Designing a minibinder against a MarR family regulator

A leucine lying among charged helical residues marked the site on this target, a MarR family winged helix-turn-helix transcriptional regulator from Actinomycetota. Every structure and binding effect described here was inferred by computation, not observed.

Target sequence: MGEPAQDIDPQRAFAGAVHGVVLRLRRLGERRLALEPIPLSEVDVLMQVHEHPGCSVTQIAQTLTLAPSNVSTTVGQLVARGLLERRPDPADGRRHLLYSTPGAELDRARIDEAWARVITEFLEGLPADQRAAALAATEPLRRLAELRLDPPPQPCDG

Starting binder, 90 residues: QRFREGNVEITLETLEVKPGEEVLRVVVIMRVEGRETRYNIVFLVSSFSEEEREELIREFIELYRELIEKGEIEDARSEFRAFYWEFRSR

The two are predicted to dock like this:
């Protein structure tokens, strides 16, 4: 019974449900807030800096498995949009560290608020037993969200 | 406000990003084996009274200390977000 059968493997069903939620919530953030559209490649870089202020182009390139020149170009575009800023590295003045601007911080907080509002409204509309079951999954889902979903960068030939 | 516990530091500050729009910015800095990792977590606080903002900051500091005591400071982002949403819902 390794082939798709009428029986639903609970673990496969759970994985499918999580994947569906990720896809829908991604669309919500992009569309609902009517923010200026940004290419997805720029969003990935922006999120790295938002979550890790003070990171460098090299660190972003390693984490996202992108060429450093592409990351550098993307950073320039985000700076031009007013979403990132560069500050000189105090330990090495030729190197720059990257930070989100206050406007980008506000945009992020609004996106997080919108996602939470949608989820809260959904949960309030569930039957009580389904709401309780969903809330009980909070800790497992938190652990899942903290897994390294991108493989770590390997040495240059890896 | 800035607090340091061994190799971990937390900074909490309220920023007015636009007139009438304020965020609470929480930065956690961890130093391990000469490597520094920074986390930035931002929360809307415009709808909170000054008393509520002060209470949220106190609760975040208590949560920070609890996470350090348990050796779970790497969970700070998710823990602060979960607490914020509970706090916001009363």

That leucine, Leu106, shared a target helix with Glu105, Ala109, Arg110 and Glu113. The binder laid its strands against this helix and the target's Pro53 loop, while its second helix reached the target's Glu51 and Glu113. Each design was built on the best so far, called the reference, and compared with it.

Design 1. Following R88V, the complex was predicted to be about as stable as before. On the binder's second helix, Arg88 had formed a salt bridge with the target's Glu113 while lying near its Arg117. Valine kept no steady contact, so attraction and repulsion may have been lost together. The reference stood.

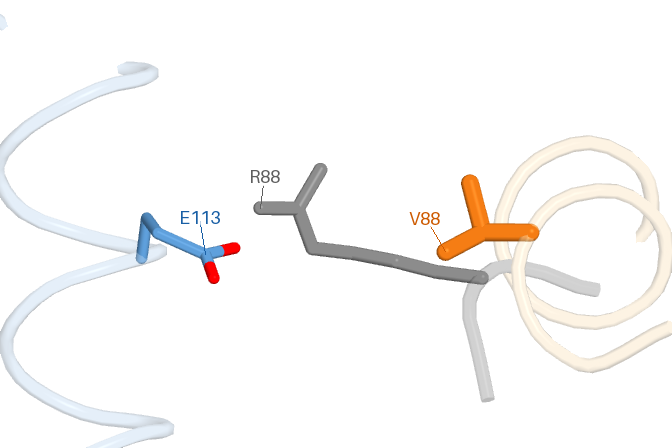
R88V beside Glu113, with the old side chain gray, the new one orange and target residues blue. These views use one predicted model apiece and draw its polar contacts as dashes; the discussion ignores those that don't recur across predictions.

Design 2. With R38M+V42T+L44K+A82M on the binder, predicted affinity decreased, and the set was discarded. Binder residues 38, 42 and 44, on strand 4, had rested against the target's Pro53, Glu105, Ala109 and Glu113. No reliable pose emerged. Making two nonpolar side chains polar may have hurt, but no single edit could be blamed.

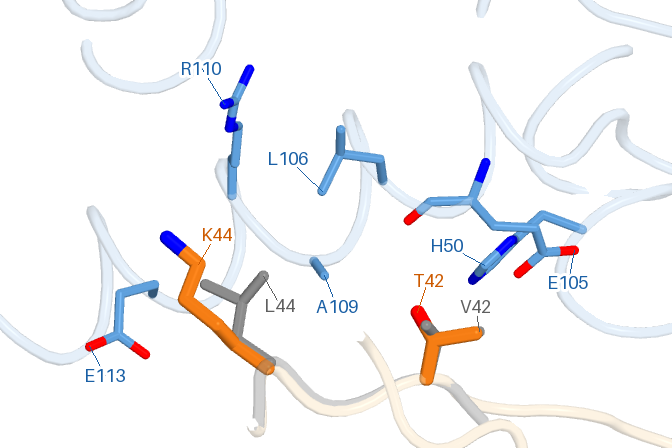
V42T and L44K laid onto the earlier pose, with the target's Glu105, Ala109 and Glu113.

Design 3. The edit L44I was predicted to outperform the reference, and was carried forward. Leucine had lain against the target's Ala109 and Glu113; in a shifted pose, isoleucine met Leu106 and Arg110. Its branched side chain suits a strand and plausibly fitted this nonpolar patch. The binder's Lys18 also left the like charge of the target's Arg110.

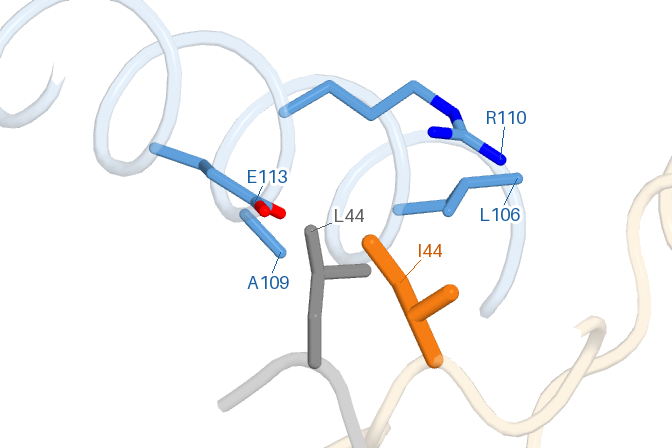
L44I with the target's Leu106, Ala109, Arg110 and Glu113.

Design 4. The S78W variant was dropped, being predicted to bind worse. Ser78, on the binder's second helix, had no steady partner, whereas tryptophan leaned on the target's Arg142. However, the pose moved, and the binder lost contacts including Tyr39 with the target's Pro53 and Arg77 with the target's His50 backbone. Those losses may have outweighed the gain.

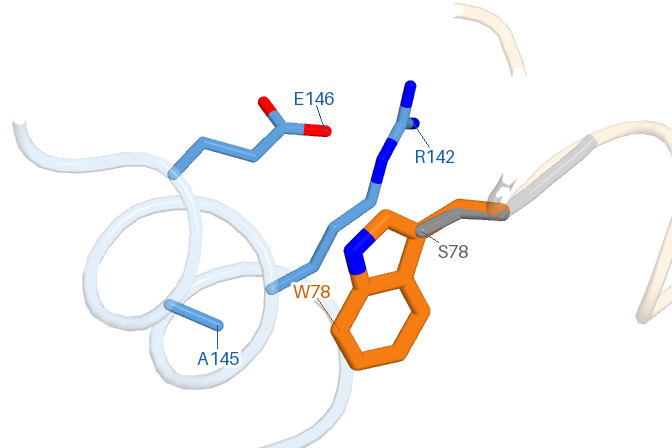
S78W near the target's Arg142 and Glu146, with the old binder laid onto the new pose.

Design 5. Following V23I+S78W, the complex was predicted to be more stable, and this became the reference. On binder strand 3, Val23 had only grazed the target's Leu106; the larger isoleucine packed against both Glu105 and Leu106. Trp78 met the target's Arg142 and hydrogen-bonded to Glu146, and the shifted pose paired the binder's Arg25 with the target's Glu105. Only V23I separated this from design 4, so its extra methyl apparently favored a pose that accommodated the tryptophan.

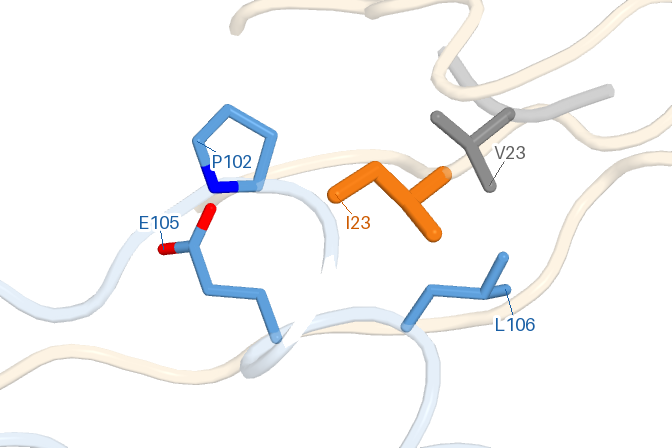
V23I with the target's Pro102, Glu105 and Leu106.

Design 6. With E79R on the binder, predicted affinity roughly matched the reference, which was retained. Glu79, on the second helix, had formed a salt bridge with the target's Arg142, while arginine found no steady partner. That bridge seemed dispensable, as exposed ion pairs often are.

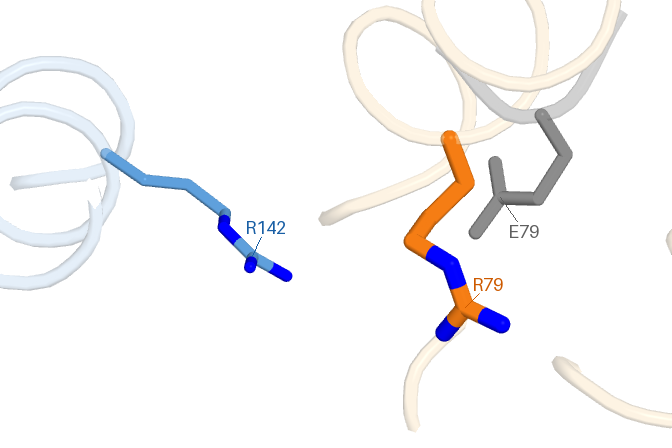
E79R near the target's Arg142.

Design 7. The pair I23R+R38K was predicted to underperform the reference by a wide margin, and was rejected. The binder's Ile23 had covered the target's Glu105 and Leu106, and its Arg38 had contacted the target's His52 and Pro53. The variant had no dependable pose. A charge forced against leucine was a plausible cause, though neither edit was tested alone.

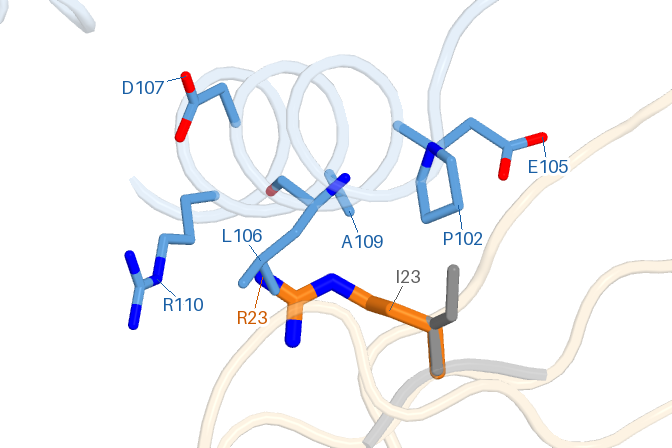
I23R laid onto the earlier pose, with the target's Glu105, Leu106 and Arg110.

Design 8. The T14I+Y39I+I44F+W78R variant was dropped, with far weaker predicted binding. Binder positions 14 and 39 made little or no contact before or after. Phe44 kept the target's Leu106 and Arg110 but lost Ala109 and Glu113. Arg78 gave up the hydrogen bond to the target's Glu146 and set a positive charge against Arg142. Either change could have contributed.

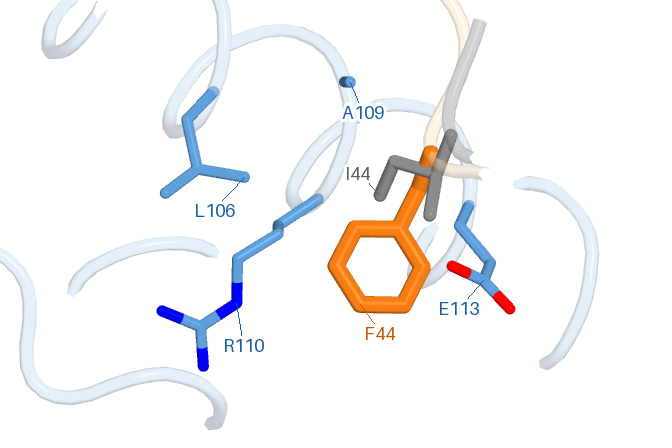
I44F with the target's Leu106, Ala109, Arg110 and Glu113.

Design 9. Following I44F alone, the complex was predicted to be less stable, so Ile44 stayed. The ring reached the target's Leu106, Ala109 and Arg110 but not Glu113, and the binder's Arg38 came off the target's Pro53. Phenylalanine was perhaps too bulky here. The smaller decline suggested that design 8's other edits had added to its loss.

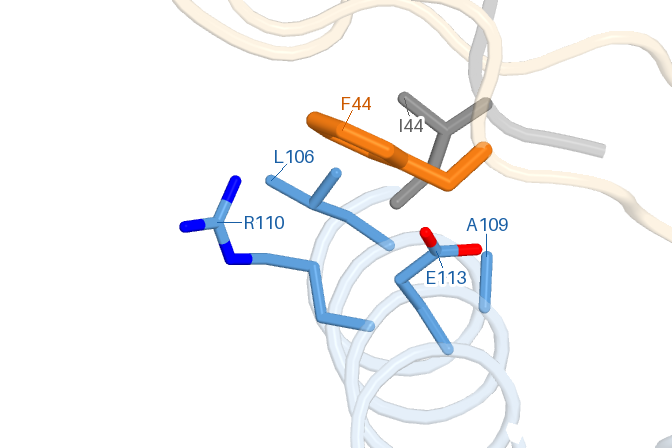
The single edit I44F beside the target's Leu106, Ala109, Arg110 and Glu113.

Design 10. With R25N+E79D on the binder, predicted affinity fell sharply, and neither edit was kept. Asn25, on strand 3, lost arginine's salt bridge with the target's Glu105, and Asp79 scarcely reached the target's Arg142. The binder's Ile23 also left Glu105. Since design 6 had tolerated losing the Glu79 bridge, R25N was the likelier cause, although it was not isolated.

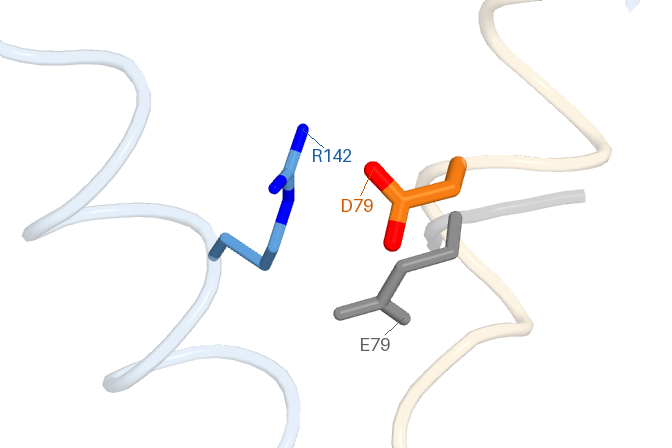
E79D near the target's Arg142.

Design 11. The edit I44T was predicted to match the reference, and was not adopted. Threonine gave up isoleucine's contacts with the target's Leu106 and Arg110, kept Ala109 and Glu113, and hydrogen-bonded to Glu113. Its similar branching and new polar bond may have offset the lost packing.

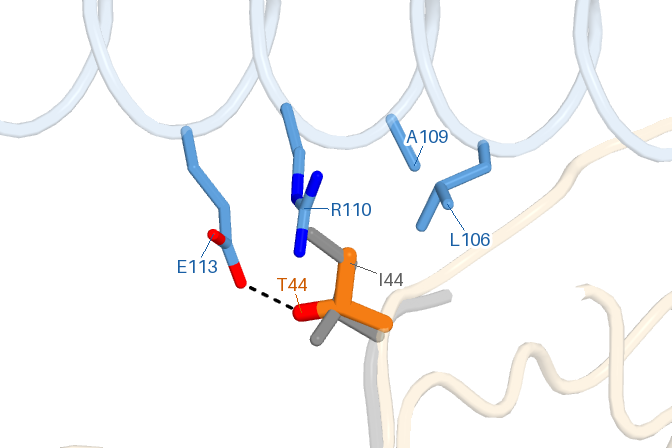
I44T with the target's Leu106, Ala109, Arg110 and Glu113.

Design 12. The R88L variant brought no clear gain or loss in predicted binding, leaving the reference in place. Leucine merely brushed the target's Glu113, where arginine had made a salt bridge, and the binder's Tyr84 replaced Trp85 against that glutamate. As in design 1, the bridge appeared unnecessary.

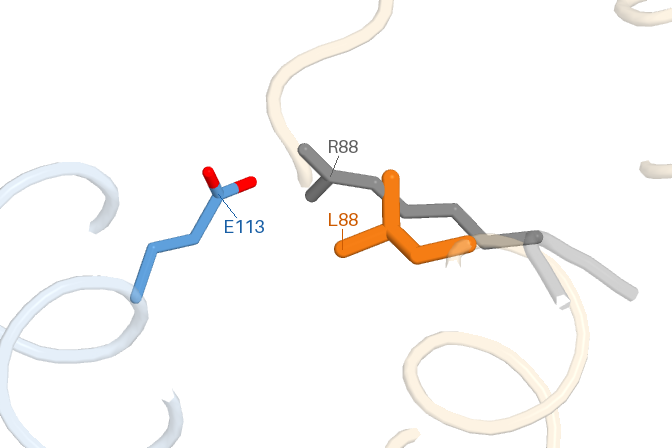
R88L beside the target's Glu113.

Design 13. Following K18R+I44L+A82D+R88L, the complex was predicted to be more stable, and all four edits went forward. On the binder's second helix, Asp82 formed a salt bridge with the target's Arg142, where alanine had no steady contact, while the Glu79 bridge lapsed. Leu44 kept the target's Ala109, Arg110 and Glu113 but lost Leu106. Arg18, on strand 2, approached the like charge of Arg110, and Leu88 hardly touched Glu113. The new bridge was a plausible source of the gain, but A82D was never tried alone.

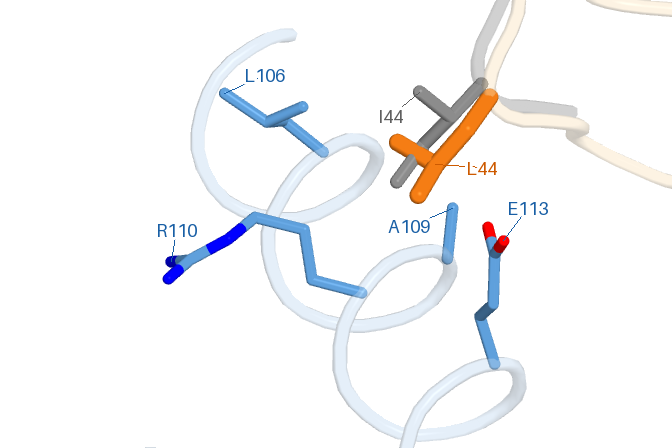
I44L with the target's Leu106, Ala109, Arg110 and Glu113.

Design 14. With L88T on the binder, predicted affinity stayed level with the reference, so leucine remained. Its faint contact with the target's Glu113 disappeared, again suggesting that this position contributed little.

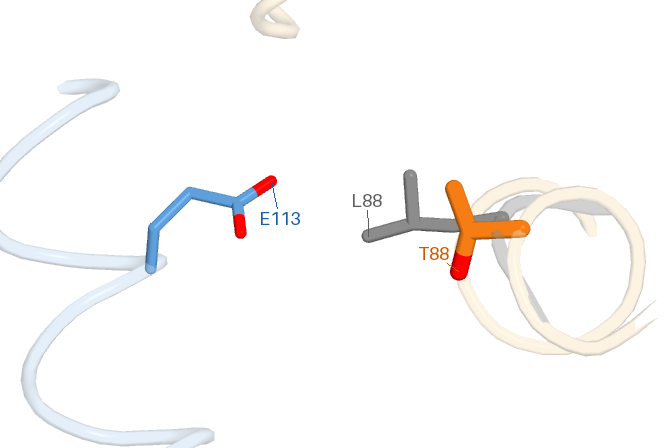
L88T near the target's Glu113.

Design 15. The edit N40A was predicted to outperform the reference, and was adopted. On binder strand 4, alanine lost asparagine's hydrogen bond to the target's His50 backbone but kept the backbone-to-backbone bond with Glu51 and the packing against Pro53. The contacts alone did not explain the gain; a small side chain may have sat more easily here than an amide that had to shed water.

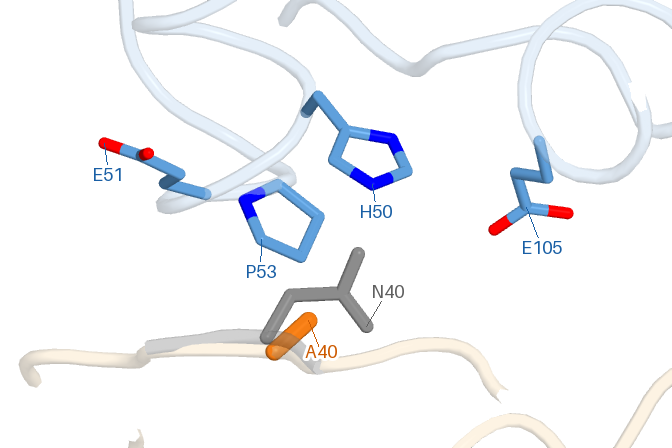
N40A with the target's His50, Glu51, Pro53 and Glu105.

Design 16. The S47R variant neither gained nor lost appreciably in predicted binding, and was set aside. Ser47, in a binder loop, had no steady contact. Arginine formed a salt bridge with the target's Glu113 but also neared Arg117, so the two effects may have cancelled.

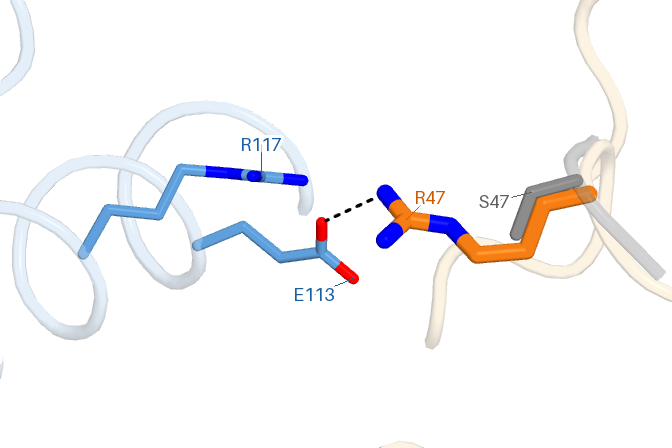
S47R with the target's Glu113 and Arg117.

Design 17. Following F43I+L44F, the complex was predicted to be far less stable, and the reference stood. Binder residue 43 only skimmed the target's Ala109 in either form. Phe44 added the target's Leu106 to leucine's contacts, so lost packing did not explain the decline. The ring may have crowded the interface, or F43I may have disturbed the binder's own fold.

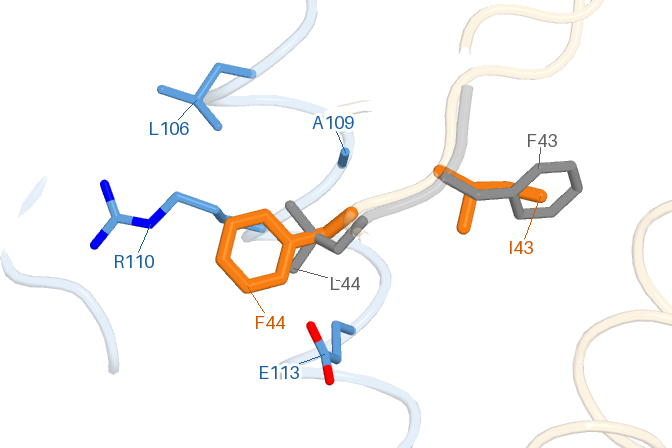
F43I and L44F with the target's Leu106, Ala109, Arg110 and Glu113.

The best overall was design 15, predicted to bind far better than the start, with a confidently modelled interface. It carried K18R+V23I+N40A+S78W+A82D+R88L, with position 44 back at leucine.

Final binder: QRFREGNVEITLETLEVRPGEEILRVVVIMRVEGRETRYAIVFLVSSFSEEEREELIREFIELYRELIEKGEIEDARWEFRDFYWEFLSR

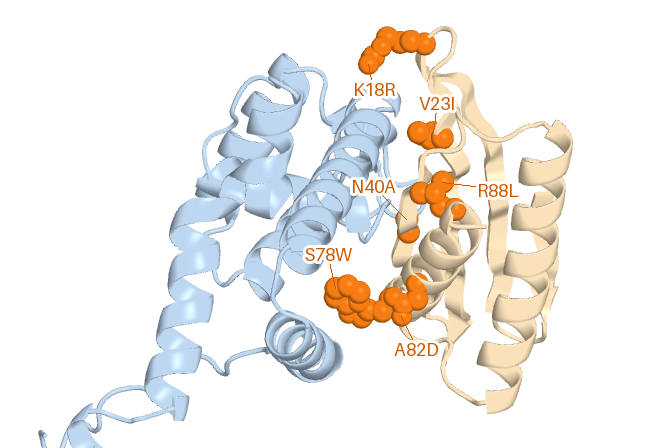
The final complex, with the target pale blue, the binder pale orange and side chains that differ from the start as orange spheres.

The predictions favored nonpolar binder side chains over the target's helix: Leu15 and Val17 at Pro102, Val17 and Ile23 at Leu106, and Val42 at Glu105. Binder position 44, facing the target's Ala109, Arg110 and Glu113, suited isoleucine, leucine or threonine. Beside the target's Glu51 and Pro53, alanine was preferred to asparagine at binder position 40.

Around this core, the favored binder offered Arg25 to the target's Glu105, Arg77 to Glu51, Asp82 to Arg142, and Tyr84 and Trp85 to Glu113. Its Trp78 reached the target's Arg142 and Glu146, but was favored only together with Ile23. Salt bridges from binder positions 47, 79 and 88 made little predicted difference. The predictions argued against phenylalanine at binder position 44 and, less certainly because those edits came in sets, against a positive charge at 23, 44 or 78 and the loss of Arg25.